Reading a nanobody interface, mutation by mutation

The target, the cyclin-dependent kinases regulatory subunit: MSHKQIYYSDKYDDKEFEYRHVMLPKDIAKLVPKTHLMSESEWRNLGVQQSQGWVHYMIHEPEPHILLFRRPLPKKPKK

The starting nanobody: QVQLVESGGGSAQPGGSLRLSCAVSGSSILTAIIGWFRQAPGKQRELVARISGFGDVINYADSVKGRFTISRDNGWNTVYLQSNSLKPEDSAVYYCNVYPLFKSLPGNGQYWGQGTQVTVSS

The site spans target strands bearing H21 and L68 and loops bearing Y7, D10, Y12, H60 and E63. All three of the nanobody's binding loops, CDR1 to CDR3, reach it. Numbering runs sequentially along each chain, not by an antibody scheme. Structures and outcomes are computed rather than measured, with each effect resting on how a prediction model scores the interface. Each design mutates the best one so far, the incumbent.

1. Binder S52 in CDR2 rests against target Y12, so what does S52A do? The design is superior by the score and becomes the incumbent. A52 keeps that contact, and a plain methyl group may suit the aromatic ring better than a hydroxyl does. Nearby, binder L30 gains contact with target H21 and I66, including a backbone hydrogen bond to H21, while binder F54 leaves H21.

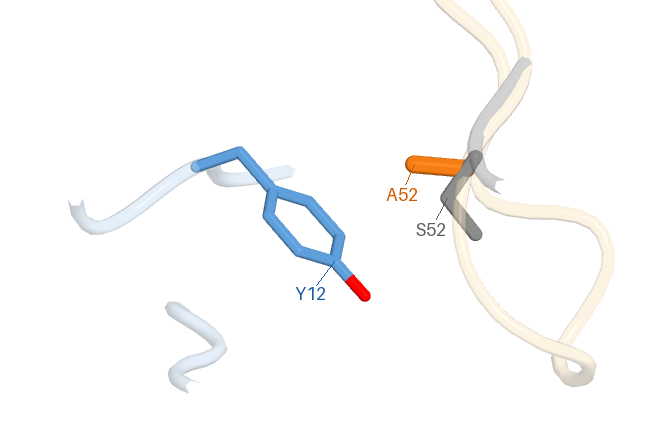
S52A beside target Y12, with the old side chain gray, the new one orange and target residues blue. The close-ups each come from a single predicted structure, whose polar contacts are dashed; a bond that most other predictions lack is treated as absent in the text.

2. Binder F54 in CDR2 contacts target M58, H60 and L68, while in CDR3 S104 grazes target Y7 and L105 meets Y7 and M23. What comes of F54M, S104W and L105M? Predicted binding is about the same, and the incumbent stays. In a shifted pose, M54 meets target H21, H60, E63, I66 and L68, and W104 takes over Y7 and M23 from position 105. Binder R50 gains a salt bridge to target D13, but binder L30 leaves H21, so gains and losses may cancel.

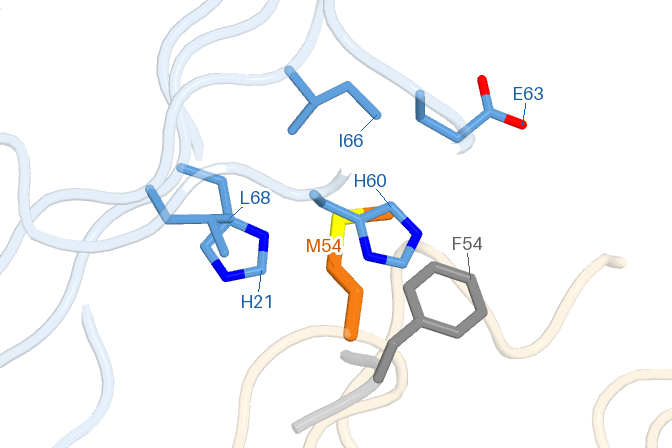
F54M with target H21, H60, E63, I66 and L68, the old binder overlaid on the new pose.

3. How does P106I fare, given that binder P106 in CDR3 only brushes target Y7? It is computed to be highly unfavorable. I106 finds no lasting contact, and binder S28 and L30 lose their hydrogen bonds to target E63 and H21. Proline restricts the backbone, so it may matter here by shaping the loop.

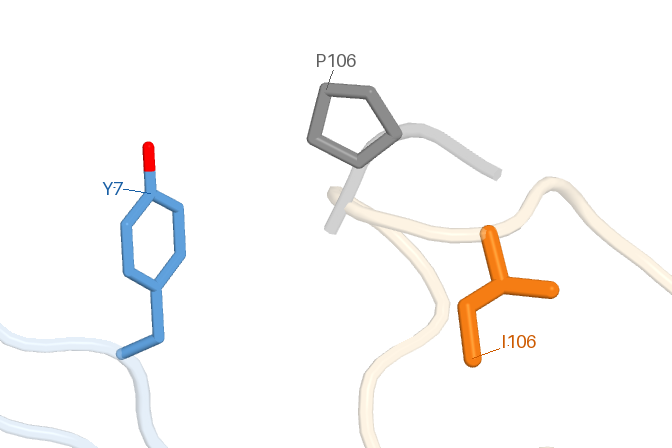
P106I near target Y7.

4. Binder G53 in CDR2 skims target Y12 and H21, and P100 in CDR3 skims D10. Binder L101 lies against Y12 and shares a backbone hydrogen bond with D10. What follows from G53A, P100V and L101R? The design is far less likely to bind, by the model, which cannot place it reliably. Altered loop geometry or a charge beside Y12 could be responsible, but the effects cannot be separated.

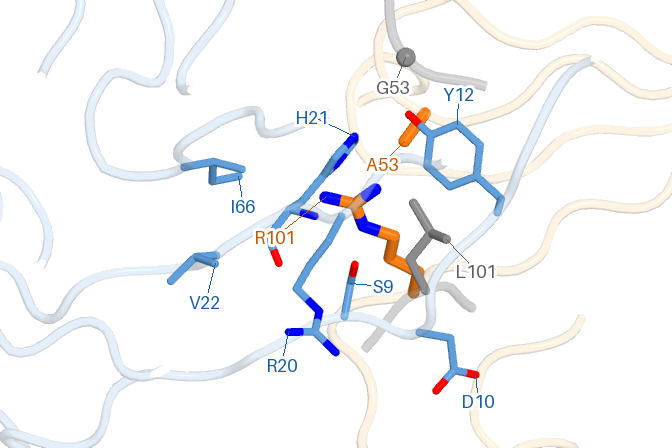
L101R and G53A overlaid on the earlier pose, near target D10, Y12 and H21.

5. Binder Y99 in CDR3 has no stable contact with the target, so what happens with Y99R? The result is a much poorer predicted binder. R99 just reaches target K11, a like charge, and binder L30 loses side-chain contact with target H21 and E63. These changes do not clearly explain so large a drop.

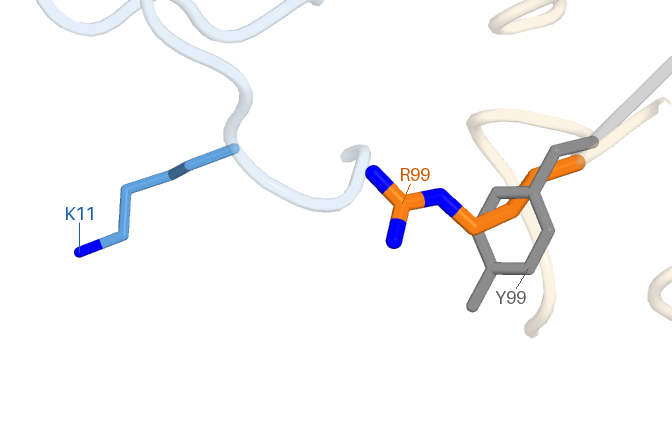
Y99R near target K11.

6. In CDR1, binder S28 hydrogen-bonds to target E63, and L30 nestles among H21, H60, E63, I66 and L68. What if S28T and L30S accompany L101P, at the leucine touching target D10 and Y12? The combination is far inferior by the score, with no dependable pose. Serine offers little nonpolar surface and proline lacks a backbone NH for hydrogen bonding, so either might contribute.

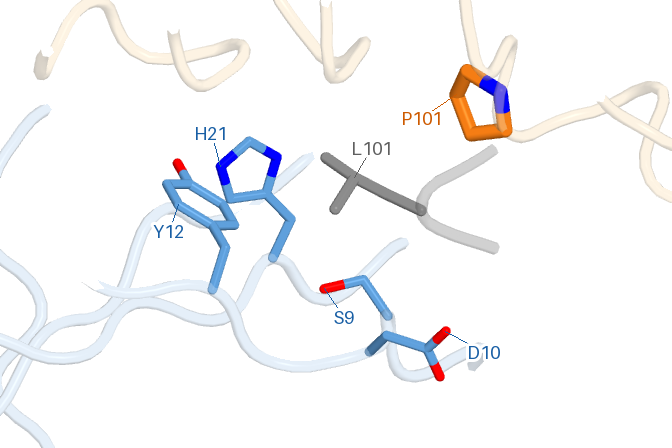
L101P overlaid on the earlier pose, with target S9, D10, Y12 and H21.

7. What about L101I alone, swapping the binder leucine beside target D10 and Y12 for its isomer? The mutation is predicted to be harmful. I101 keeps the backbone hydrogen bond to D10 but trades Y12 for target S9 and H21. Isoleucine branches closer to the backbone, which suggests that shape matters here as well as hydrophobicity.

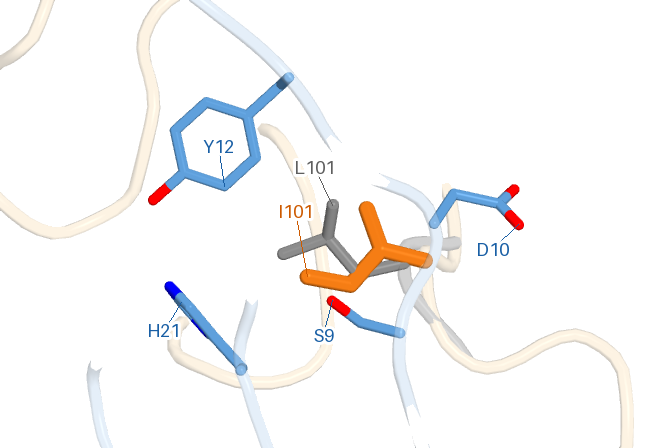
L101I among target S9, D10, Y12 and H21.

8. Binder F102 in CDR3 contacts target Y7, Y8, S9, H21, V22 and M23, while G53 lightly touches Y12 and H21, and P100 lightly touches D10. Where do G53D, P100F and F102R lead? They are computed to be very unfavorable, and no trustworthy arrangement emerges. Putting a charge into the largely nonpolar seat of F102 is a plausible cause, though the other mutations may share the blame.

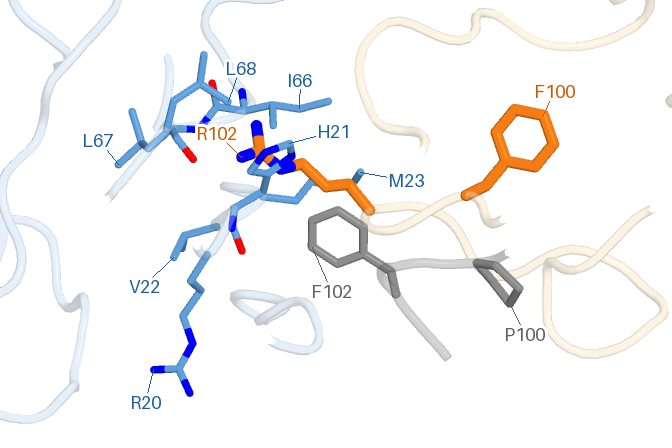
F102R and P100F overlaid on the earlier pose, near target H21, V22, M23 and I66.

9. Binder S28 hydrogen-bonds to target E63, A52 touches Y12, and G55 in CDR2 has no regular partner. How do S28Q, A52G and G55Y perform? The model finds this design much less likely to bind and leaves its placement uncertain. Losing the methyl at 52 or adding bulk at 55 might disturb CDR2, but neither is tested alone.

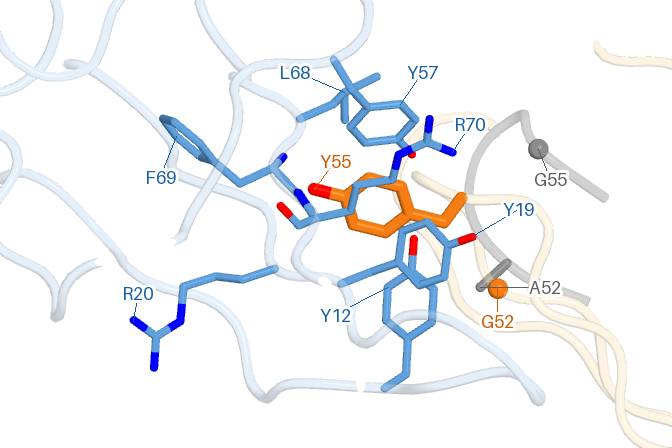
G55Y and A52G overlaid on the earlier pose, near target Y12, Y19 and Y57.

10. Binder S28 bonds to target E63, L30 occupies the patch around H21 and I66, and L105 covers Y7 and M23. What is the effect of S28G, L30Y and L105N? The design is inferior by the score. G28 and N105 hold no contacts, and Y30 only grazes E63. New interactions, including a salt bridge from binder R50 to target D13, apparently fail to repay the losses.

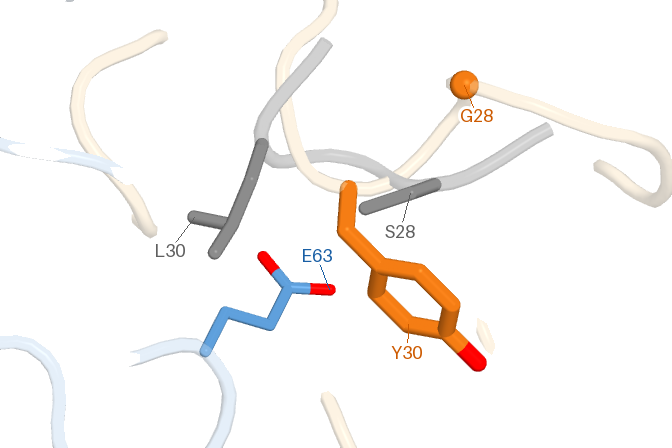
L30Y and S28G near target E63, the old binder overlaid on the new pose.

11. Binder F102 sits between target residues 7 to 9 and 21 to 23, so how does F102P alone turn out? It is predicted to be severely harmful, and the model settles on no pose. Proline's small ring probably cannot fill the same space, and it also constrains the backbone.

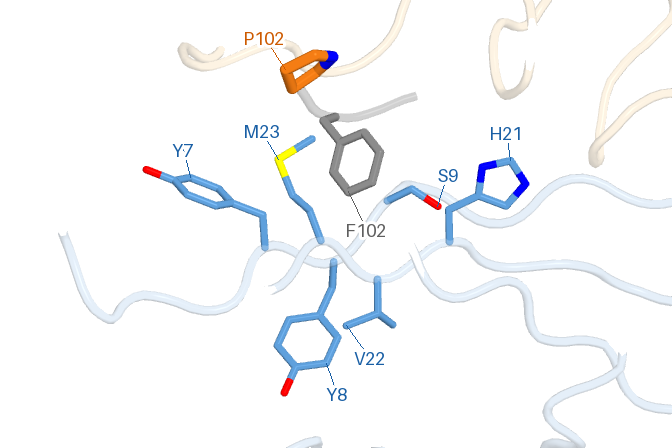
F102P overlaid on the earlier pose, with target Y7, Y8, S9, H21, V22 and M23.

12. And F102G, which gives the same binder position, amid target Y7, H21 and M23, a flexible backbone and no side chain? This too is a far poorer predicted binder without a reliable pose. Since rigid and flexible replacements fare alike, the missing phenyl ring is the likeliest common cause.

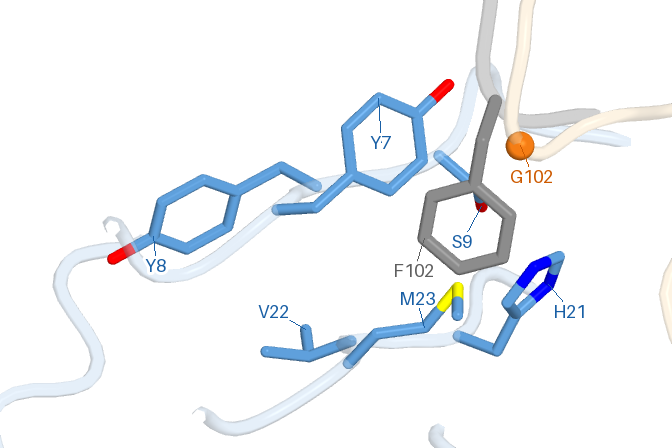
F102G with target Y7, Y8, S9, H21, V22 and M23.

13. Binder F54 touches target M58, H60 and L68, while G55 and D56 make no consistent contact in the incumbent. What do F54I, G55P and D56G bring to CDR2? Together they are predicted to be helpful, and all three carry forward. The pose shifts, with I54 meeting target H21, H60, I66 and L68 and forming the backbone hydrogen bond to H21 that binder L30 gives up. P55 lies against Y12, and G56 stays free. Binder R50 pairs with target D13 and Y99 bonds to D10, though S28 releases E63. The reshaped loop may fit better, but no single mutation can take the credit.

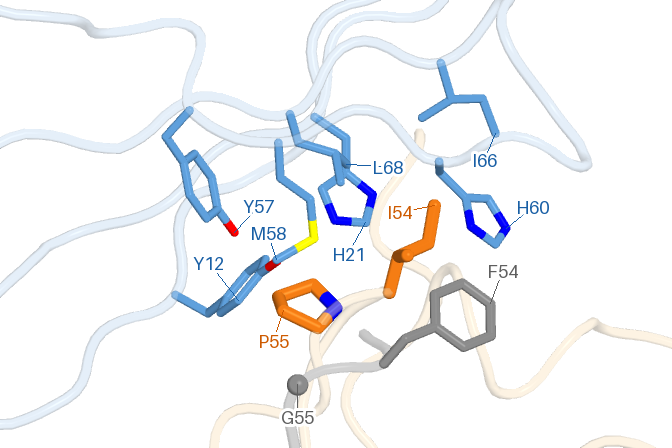
F54I and G55P near target Y12, H21, H60, I66 and L68, the old binder overlaid on the new pose.

14. Binder Y99 now touches and hydrogen-bonds to target D10, so what does Y99R do in this setting? It is predicted to be harmless but no help, and Y99 stays. R99 makes no lasting contact, so the bond to D10 seems dispensable. The contrast with design 5, which the contacts leave unexplained, shows that a mutation's effect can depend on its background.

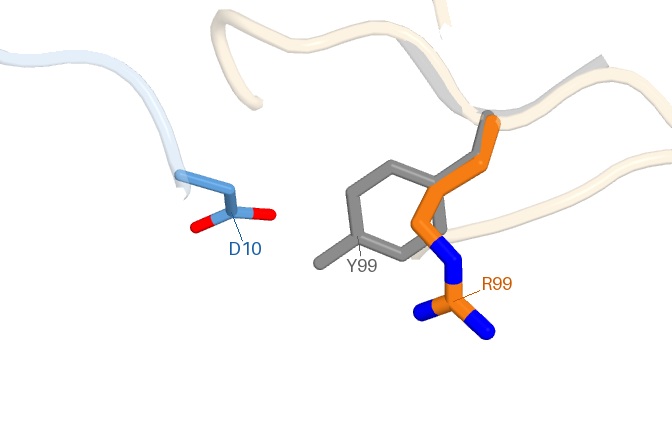
Y99R near target D10.

15. In CDR1, binder T31 brushes target H21 and I66, while A32 and I34 have no settled contacts. How do T31L, A32S and I34V compare? The design is more likely to bind, by the model, and becomes the incumbent with all three. L31 rests against target I66, and binder S104 settles against Y7. A longer nonpolar side chain plausibly suits I66, although S32 and V34, still out of contact, could act through loop shape.

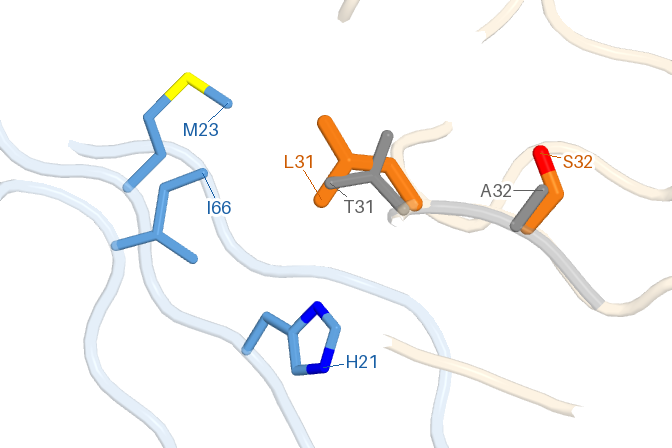
T31L and A32S with target H21, M23 and I66.

16. Binder L101 contacts target D10 and Y12, S104 meets Y7, and L105 meets Y7 and M23. What results from L101R, S104M and L105E? The set is computed to be strongly unfavorable and yields no credible pose. Replacing two interface leucines with charged residues probably costs nonpolar contact, though the individual effects are unknown.

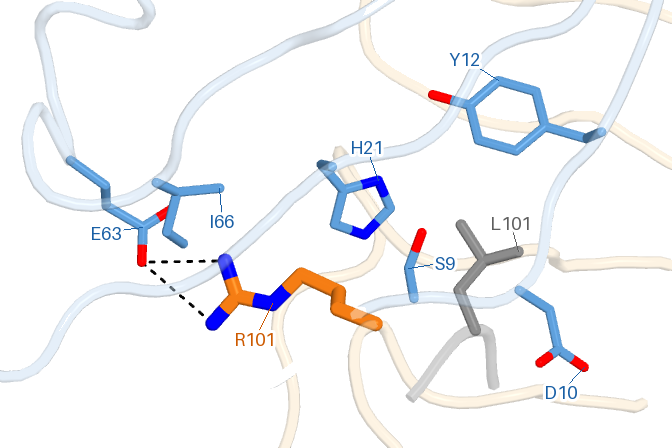
L101R overlaid on the earlier pose, near target S9, D10, Y12 and H21.

Design 15 is the overall best, carrying T31L, A32S, I34V, S52A, F54I, G55P and D56G. It is a far better predicted binder than the start, and the model is confident in its interface.

Its sequence: QVQLVESGGGSAQPGGSLRLSCAVSGSSILLSIVGWFRQAPGKQRELVARIAGIPGVINYADSVKGRFTISRDNGWNTVYLQSNSLKPEDSAVYYCNVYPLFKSLPGNGQYWGQGTQVTVSS

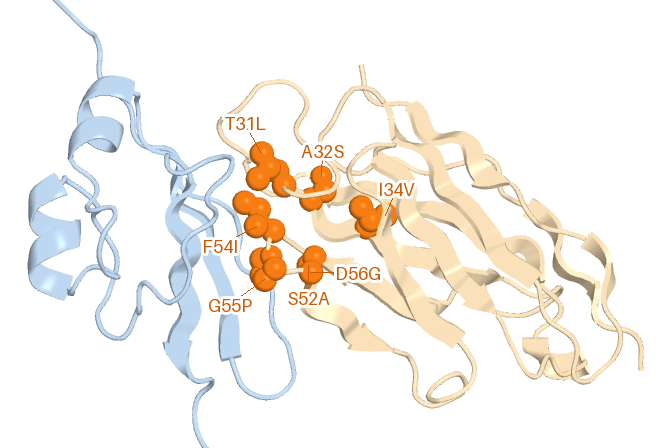
The final complex, with the target pale blue, the binder pale orange and the mutated side chains as orange spheres.

What does this target want? The predictions favor a large aromatic ring at binder 102, between target Y7, H21 and M23, and leucine at 101, against Y12 with a backbone bond to D10. Around Y12 they also favor alanine at 52, in a nonpolar rim that includes binder I33, P55 and V57. In the best design, aliphatic side chains at 31 and 54 cover the patch around target I66 and L68, and L105 covers Y7 and M23. Binder R50 and K103 complement the acidic target D13 and D10, though neither is tested by mutation.

The predictions argue against shrinking F102, swapping L101 for isoleucine, or assuming that a lightly touching residue such as P106 is free to change. Arginine at 99 brings no computed gain in either setting. Charges at 101 and 102 also look risky, although that evidence comes only from combined mutations.